Client: This site on a bacterial asparaginase mixes oily side chains with acidic and basic ones and exposed backbone. How does a minibinder cover the greasy parts while satisfying the polar ones?

The target: MNKDIHFILTGGTIDSVFDPSADAVIVNKASVISEFIENKILPHADFSYEVLTMKDSRDITDHIREEIIRSITKCEKKNIVITHGTYTMAETACYLDGKTPPDKTIILTGSMFPLKGFSDSDAPFNLGFAIASAMALPSGIYIAMNGTVFKAQEALKDLKKARFTFKK

The starting binder: SEKKEILREAIEEAKKGDPDSDLRRAVAEIIREVDNGEIPDDERFDPEFRRLLRQAFRLIFSR

Folding the sequences together gives this model.
């Protein structure tokens, strides 16, 4: 099992705080993902981290998606985990499909609740699920969210249920 | 129970699109009160309250 994973961090709720005075989730100025994994989980694995951007997924542009592709392409590690906001995660997964080296296993993940400062967040579960999925799945592009794996072209965020589901 | 009704209304409005600013603020205030320990134990441990609060958050604030 290949335990080497490169994380590409792009923001989203997983990397945010809820600010009641702003009535909003606010993306962190600095990512908290590597700190959580390296200091709280203490993995028996060699992980690397690249903070590419820190954005709400609705602010992820095709220019940023091209930057993601460049980072994947130059990375020597086979396994890539991308943290991403949920609203446009499926759009990014579809954008990458067919544009990355075919030997990479690429997992997009995020959470519905912030990693830090929120009781009962799904973020720790989704990070662990994405890491395990990256190690176990064949080469390809996937979304790993809340216990379900989707191939890049299969996923839809159901906005009325606030859940990922399979496309019809 | 008043907080639950606010959450139910916010959930229904969020399913139709973005809720109005007053309703968003009311939900955000409930979350702040929970985070600051300002909710009585019998309410904050109520499974329906917790379910509604998490559902409202997912629909309104998750990005």
């Amino acid at each position: 099992m290949n335990k080497d994973i490169h994380f590409i961090l792009t923001g989203g709720t997983i990397d945010s705080v809820f600010d009641p005075s702003a009535d909003a989730v606010i993306v962190n100025k600095a990512s908290v993902i590597s700190e959580f994994i390296e200091n709280k989980i203490l993995p028996h694995a060699d992980f690397s981290y690249e903070v590419l951007t820190m954005k709400d997924s609705r602010d992820i542009t095709d220019h940023i998606r091209e930057e993601i592709i460049r980072s994947i392409t130059k990375c020597e590690k086979k396994n890539i985990v991308i943290t991403h906001g949920t609203y446009t995660m499926a759009e990014t997964a579809c954008y990458l499909d067919g544009k990355t080296p075919p030997d990479k296993t690429i997992i997009l993940t995020g959470s519905m609740f912030p990693l830090k400062g929120f009781s009962d967040s799904d973020a720790p579960f989704n990070l662990g699920f994405a890491i395990a999925s990256a190690m176990a799945l064949p080469s390809g592009i996937y979304i790993a969210m809340n216990g379900t794996v989707f191939k890049a072209q299969e996923a839809l965020k159901d906005l009325k249920k606030a859940r990922f589901t399979f496309k019809k | 129970s008043e907080k639950k009704e606010i959450l139910r209304e916010a959930i229904e409005e969020a399913k139709k699109g973005d809720p109005d600013s007053d309703l968003r603020r009311a939900v955000a205030e409930i979350i702040r009160e929970v985070d600051n320990g300002e909710i009585p134990d019998d309410e904050r441990f109520d499974p329906e309250f917790r379910r509604l609060l998490r559902q409202a958050f997912r629909l309104i604030f998750s990005r």

Consultant: It approaches mainly with its second and fourth helices and a short C-terminal tail. The structures, and whether each change helps or hurts binding, come from computation, with no measurement to confirm them.

Client: What does alanine in place of Ser62 do in that tail?

Consultant: Predicted binding is stronger. Serine hydrogen-bonds to the backbone of the target's Met112; alanine gives up that bond but still rests against the residue. The binder's Lys15 and Arg58 also gain contact with the target's Lys160 and Ala162, respectively, so a small nonpolar group may let the binder settle better. This mutant becomes the parent, the design that receives further changes.

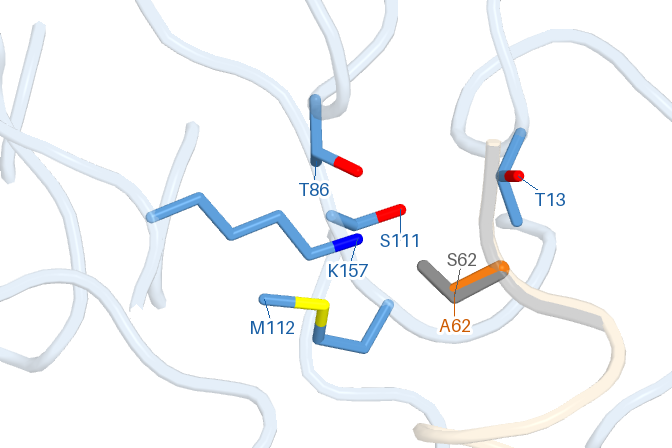
Alanine in place of Ser62 near the target's Met112 and Lys157, with the old side chain gray, the new one orange and target residues blue. Each close-up shows one of several predicted models, with close polar atoms joined by dashes; the text goes by what most predictions agree on, which may be fewer bonds.

Client: And phenylalanine in place of the binder's Arg58, in the fourth helix?

Consultant: Predicted binding is far weaker. Arginine lies against the target's Met112, Phe113 and Ala162, whereas the mutant has no reliable pose. Those neighbors are nonpolar, but a rigid ring probably cannot follow the path of a long, flexible chain. The parent stays.

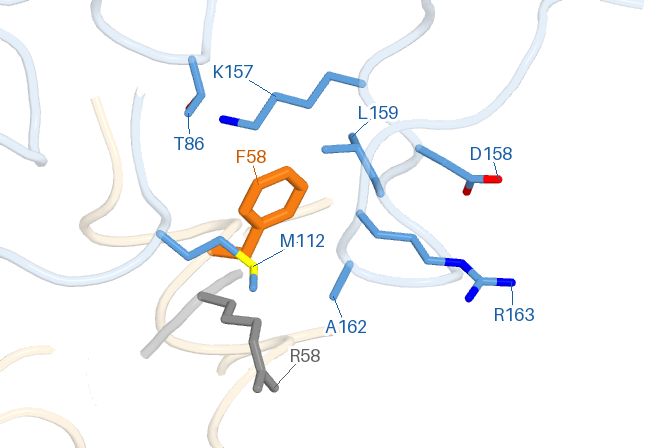
Phenylalanine in place of the binder's Arg58, with the target's Met112, Lys157 and Ala162.

Client: What about methionine in place of Arg32, with glutamate in place of Phe57?

Consultant: The pair makes predicted binding much weaker, leaves the placement uncertain and is dropped. In the parent, Arg32 leans from the second helix onto the target's Pro20, while Phe57 sits among the target's Phe18, Val25, Phe113, Pro114 and Phe118. Burying a carboxylate in that oily pocket is the likelier problem, though the two changes are not separated.

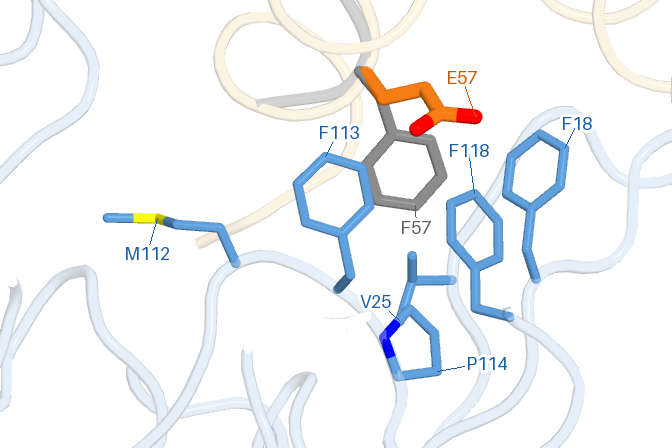
Glutamate in place of Phe57, laid onto the parent's pose, among the target's Phe18, Val25, Phe113 and Phe118.

Client: Suppose we put methionine in place of Leu59 and lysine in place of Arg63?

Consultant: Predicted binding is about the same, so the parent is kept. Methionine holds leucine's contact with the target's Lys160 but loses Ala162. At the binder's tip, lysine adds a salt bridge to the target's Asp56 and a hydrogen bond to its Val25 backbone, yet, like arginine, puts a positive charge near the target's Arg58. Gains and losses may cancel.

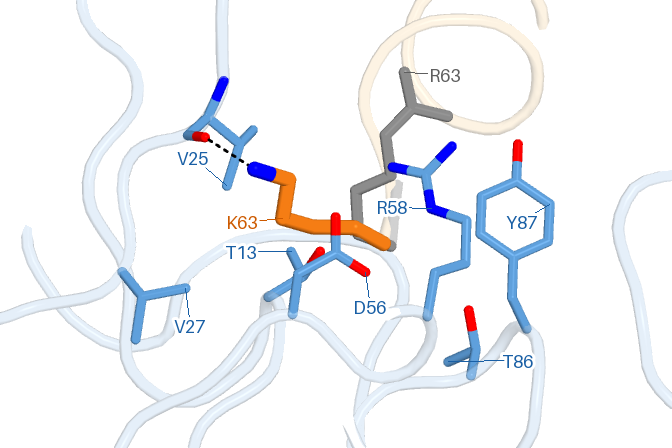
Lysine in place of Arg63, with the target's Val25, Asp56 and Arg58.

Client: How about arginine in place of Phe57?

Consultant: Far weaker binding is predicted, with no trustworthy pose, and the mutant is discarded. This time the change stands alone. The pocket lined by the target's Phe18, Phe113 and Phe118 loses its ring and receives a charge that is costly to strip of water. Together with the glutamate mutant, this suggests that neither sign of charge suits it.

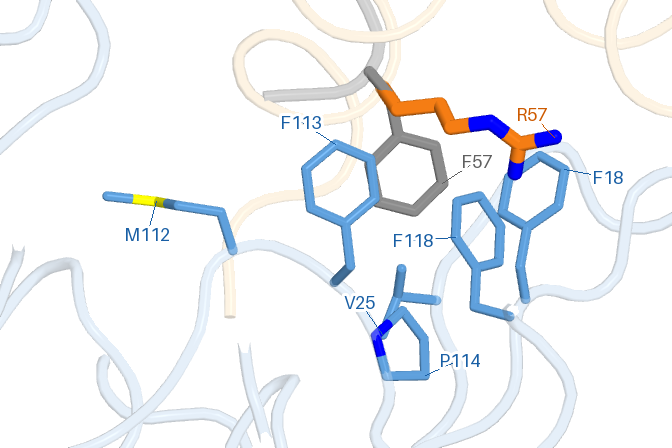
Arginine in place of Phe57, laid onto the parent's pose, among the target's Phe18, Phe113 and Phe118.

Client: Arginine in place of Leu59, together with valine in place of Ala62?

Consultant: Predicted binding is much weaker, and no dependable complex emerges. The parent, which stays, has Leu59 against the target's Lys160 and Ala162, and Ala62 against its Met112. Arginine could be repelled by the lysine, or branched valine could crowd the tail; either might be enough.

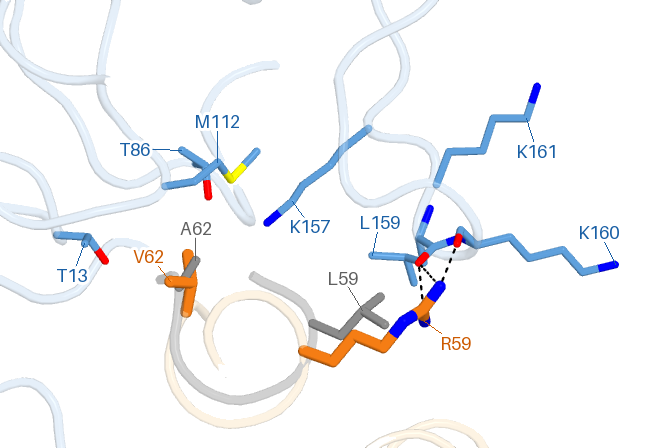
Valine in place of Ala62 and arginine in place of Leu59, near the target's Met112 and Lys160.

Client: What happens with leucine in place of Gln55 and glutamate in place of Leu59?

Consultant: Again predicted binding is far weaker, with the pose unresolved, so neither is kept. Leucine cannot make Gln55's hydrogen bond to the backbone of the target's Lys161. Glutamate might seem a good partner for the target's Lys160, but Leu59 offers that residue and Ala162 a nonpolar surface, which a charge may replace poorly. Either change could be responsible.

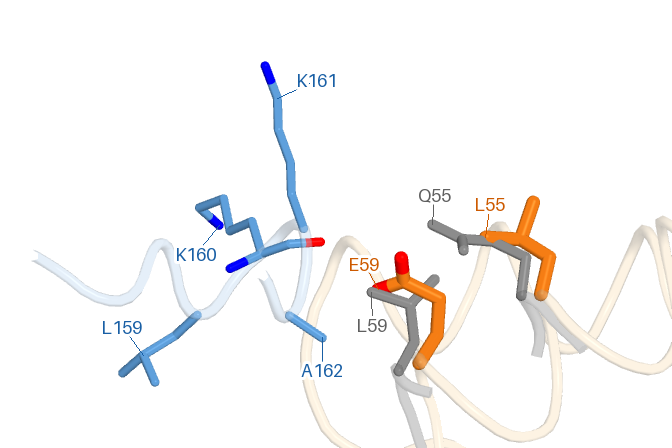
Glutamate in place of Leu59 and leucine in place of Gln55, beside the target's Lys160, Lys161 and Ala162.

Client: And aspartate in place of Gln55, with alanine in place of Phe57?

Consultant: This mutant is set aside, as predicted binding is much weaker and its position unclear. Aspartate is shorter than glutamine and may miss the target's Lys161 backbone. Alanine would leave the pocket around the target's Phe113 largely empty, which I suspect matters more, though that is not isolated.

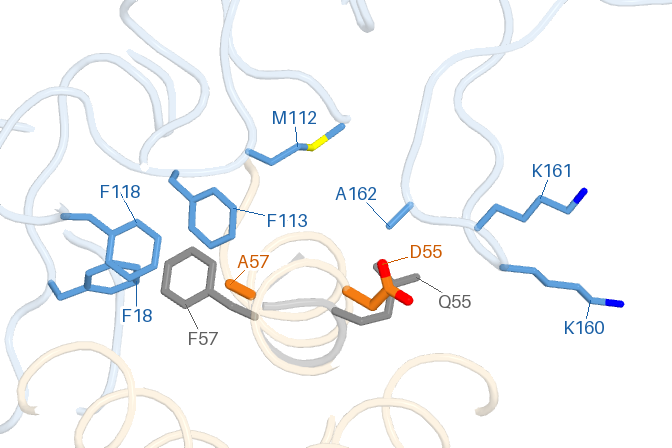
Alanine in place of Phe57 and aspartate in place of Gln55, with the target's Phe113, Phe118 and Lys161.

Client: What of histidine in place of Arg25 and valine in place of Phe61?

Consultant: Together they give far weaker predicted binding and no convincing pose, so the parent stands. Its Arg25, in the second helix, forms a salt bridge with the target's Asp23, and its Phe61, in the fourth, covers the target's Phe18, Asp23 and Ala24. Mostly neutral histidine and small valine plausibly undermine the same patch from two sides.

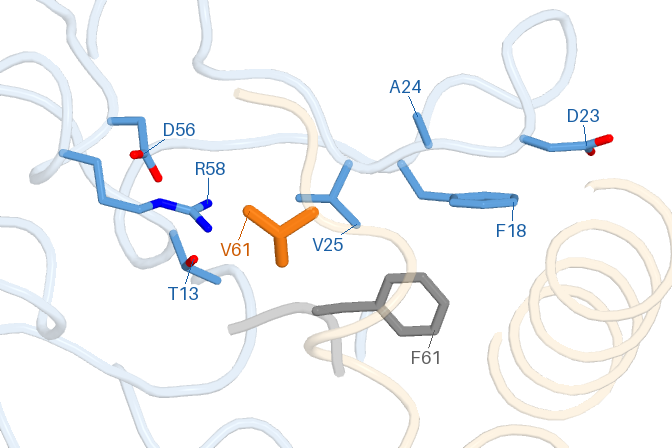
Valine in place of Phe61, facing the target's Phe18, Asp23 and Ala24.

Client: Arginine in place of Gln55, plus serine in place of Phe61?

Consultant: Predicted binding comes out much weaker, without a settled pose, and both are dropped. Arginine brings positive charge toward the target's Lys161, where glutamine bonds to the backbone. Serine is too small and polar to cover the target's Phe18 as the ring does. Both are plausible causes.

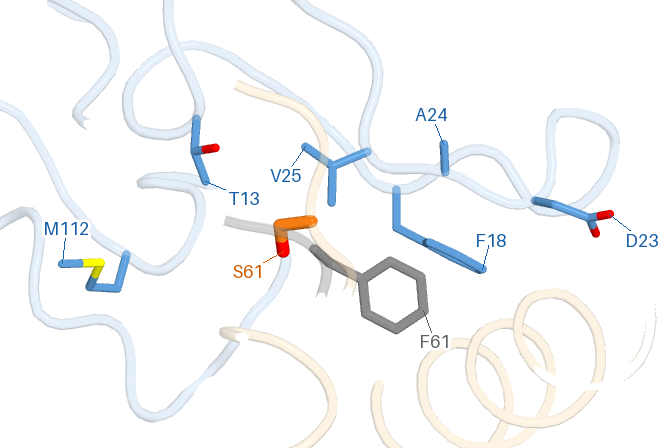
Serine in place of Phe61, near the target's Phe18, Asp23 and Ala24.

Client: How do valine in place of Arg24 and tryptophan in place of Arg63 fare?

Consultant: Predicted binding is stronger, and this becomes the parent. Valine only grazes the target's Asp23, which Arg24 lay against. Tryptophan keeps the tail's backbone hydrogen bonds to the target's Thr13, Ser57, Thr86 and Tyr87, trades contact with Asp56 for the Tyr87 side chain, and meets the target's Arg58 without a competing charge. The binder's Ala62 also gains a backbone hydrogen bond to the target's Lys157. Relief of repulsion is a reasonable explanation, but the credit belongs to the pair.

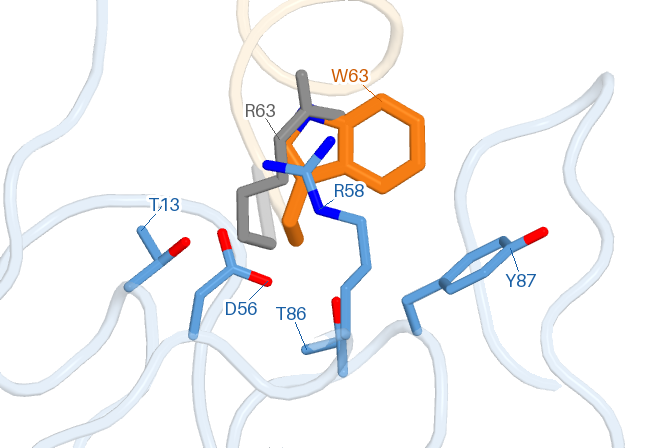
Tryptophan in place of Arg63, with the target's Asp56, Arg58 and Tyr87.

Client: Then histidine in place of Trp63?

Consultant: Predicted binding is essentially unchanged, so tryptophan stays. Histidine keeps the backbone bonds, touches the same target Arg58 and Tyr87, and adds a hydrogen bond to that arginine. A smaller, largely neutral ring apparently serves as well.

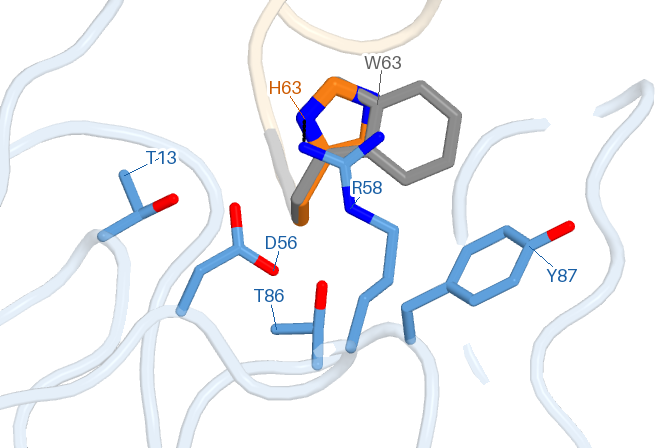
Histidine in place of Trp63, beside the target's Arg58 and Tyr87.

Client: What about glutamine in place of Lys15 and phenylalanine in place of Gln55?

Consultant: Stronger binding is predicted, and both carry forward. In the first helix, Lys15 only brushes the target's Lys160; glutamine removes a like charge and hydrogen-bonds to that residue's backbone. Phenylalanine exchanges Gln55's hydrogen bond for contact with the target's Lys161, whose long hydrocarbon stem can suit a ring. The binder's Ile31 also reaches the target's Phe118. Each change's share is unknown.

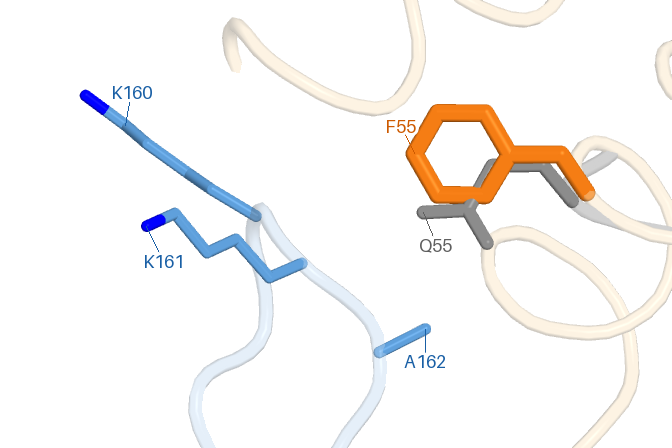
Phenylalanine in place of Gln55, alongside the target's Lys160, Lys161 and Ala162.

Client: Leucine in place of Phe55, with arginine in place of Phe61?

Consultant: Predicted binding is far weaker and no pose is credible, so the parent remains. The changes remove one ring from the target's Lys161 and another from its Phe18, Asp23 and Ala24. Arginine could in principle pair with that aspartate, but probably makes a poor cover for the nonpolar residues beside it. Leucine may contribute too.

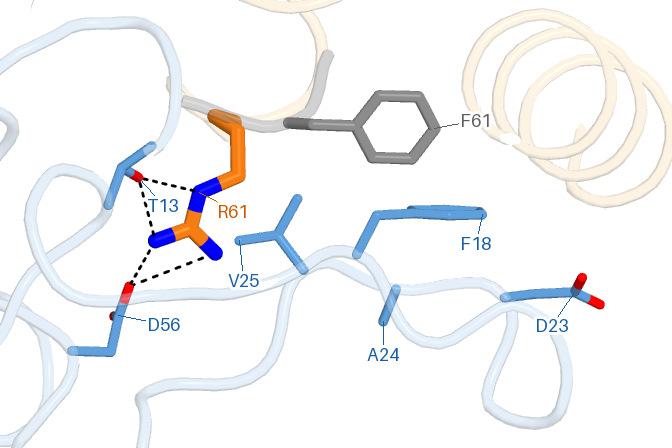
Arginine in place of Phe61, with the target's Phe18, Asp23 and Ala24.

Client: And glutamate in place of Arg25, with glutamine in place of Arg54?

Consultant: Much weaker predicted binding rules this mutant out. Glutamate turns the salt bridge with the target's Asp23 into a meeting of negative charges. In the fourth helix, glutamine still touches the target's Phe113 but loses Arg54's contact and backbone hydrogen bond with Asp120. The binder's Ala28 and Ile31 also slip away from the target's Phe18 and Phe118. The acidic residues seem to favor arginine partners, though these losses cannot be weighed separately.

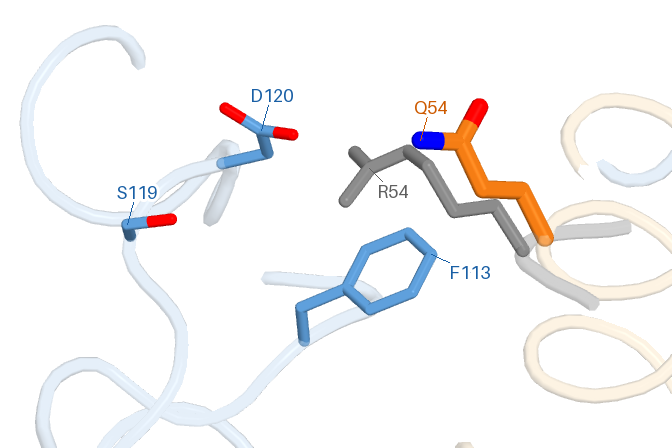
Glutamine in place of Arg54, near the target's Phe113 and Asp120.

Client: What does serine in place of Ala28 do, in the second helix?

Consultant: It makes predicted binding stronger and joins the parent. Serine keeps alanine's contacts with the target's Phe18 and Asp23 and adds a hydrogen bond to that aspartate. The likely benefit is a hydroxyl that satisfies a nearby carboxylate while adding little bulk.

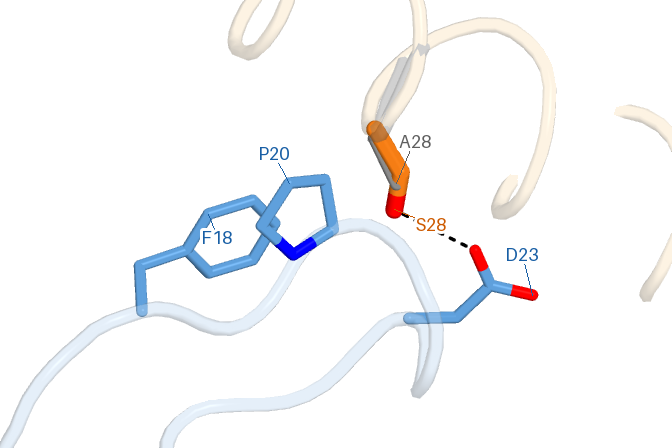
Serine in place of Ala28, with the target's Phe18, Pro20 and Asp23.

Client: Valine in place of the binder's Leu23, and arginine in place of Trp63?

Consultant: Predicted binding is weaker, so neither is adopted. Arginine loses contact with the target's Tyr87 side chain and restores a like charge beside its Arg58, despite gaining a backbone bond to Thr13. The binder's Ser28 also leaves the target's Phe18. This fits a preference for a neutral ring at the tip, but valine could act through the binder's fold, even though neither it nor leucine steadily touches the target.

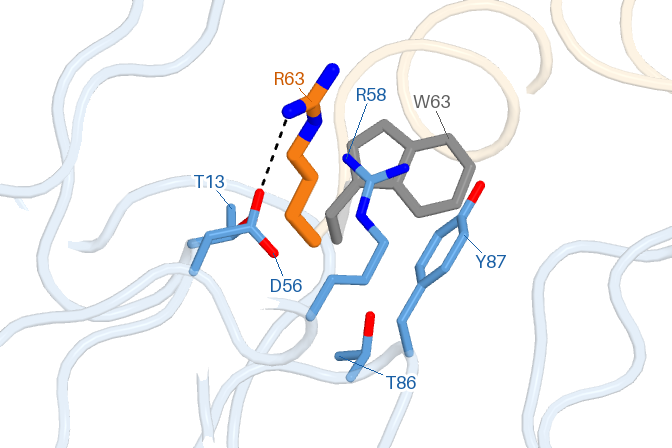
Arginine in place of Trp63, with the target's Thr13, Arg58 and Tyr87.

Client: How about histidine in place of Phe55 and leucine in place of Phe61?

Consultant: Predicted binding is far weaker, and the parent is retained. Histidine still meets the target's Lys161. Leucine, however, reaches only the target's Phe18, losing Asp23 and Ala24, and the binder's Phe57 loses Phe18. Trp63 regains a backbone bond to the target's Thr13, evidently too little to compensate. Position 61 seems to need a ring's breadth as well as oiliness, although histidine may share the blame.

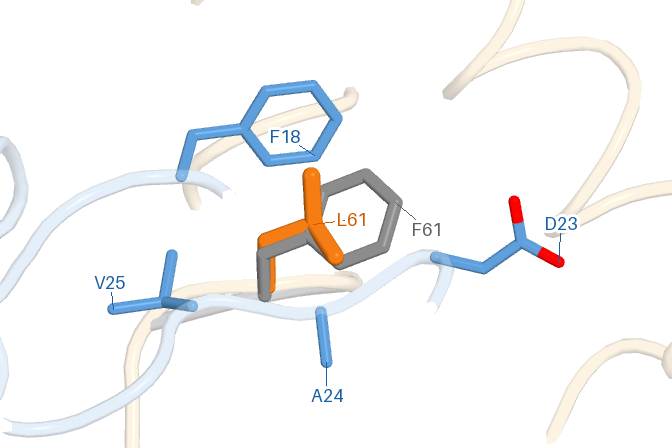
Leucine in place of Phe61, facing the target's Phe18, Asp23, Ala24 and Val25.

Client: And tryptophan in place of Phe55?

Consultant: Weaker binding is predicted, so phenylalanine stays. Both rings lie against the target's Lys161, and the contacts do not explain the difference.

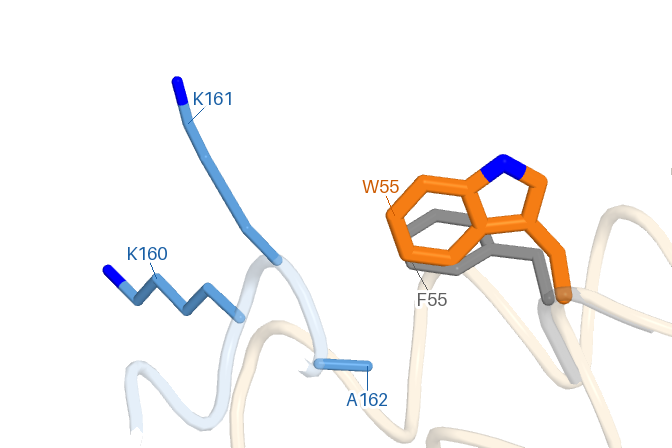
Tryptophan in place of Phe55, beside the target's Lys160, Lys161 and Ala162.

Client: Which design comes out best overall?

Consultant: The parent carrying Gln15, Val24, Ser28, Phe55, Ala62 and Trp63. Its modelled interface is confident, and its predicted binding is far stronger than the starting binder's.

Its sequence: SEKKEILREAIEEAQKGDPDSDLVRAVSEIIREVDNGEIPDDERFDPEFRRLLRFAFRLIFAW

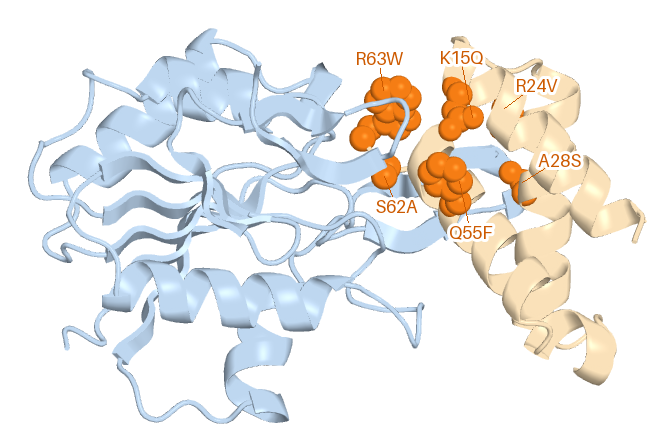
The whole final complex, with the target pale blue, the binder pale orange and side chains that differ from the start as orange spheres.

Client: So what does this target want from a binder?

Consultant: The predictions favor an aromatic center: binder Phe57 in the pocket formed by the target's Phe18, Val25, Phe113, Pro114 and Phe118, and Phe61 across its Phe18, Asp23 and Ala24. Beside them, they favor flexible Arg58 along the target's Met112 and Phe113, a nonpolar chain at 59 and small Ala62.

Around that center, the favored binder offers Arg25 and Ser28 to the target's Asp23, and Arg50 and Arg54 to its Asp120. Near the target's basic residues it uses neutral groups: Gln15 by Lys160, Phe55 by Lys161, and tryptophan or histidine at 63 by the target's Arg58, with the tail's backbone free to hydrogen-bond.

The predictions most clearly disfavor arginine at 57, phenylalanine at 58 and tryptophan at 55. On the less certain evidence of paired changes, they also argue against shrinking either central ring, putting a charge at 59 or 61, and facing the target's Asp23 with another acid.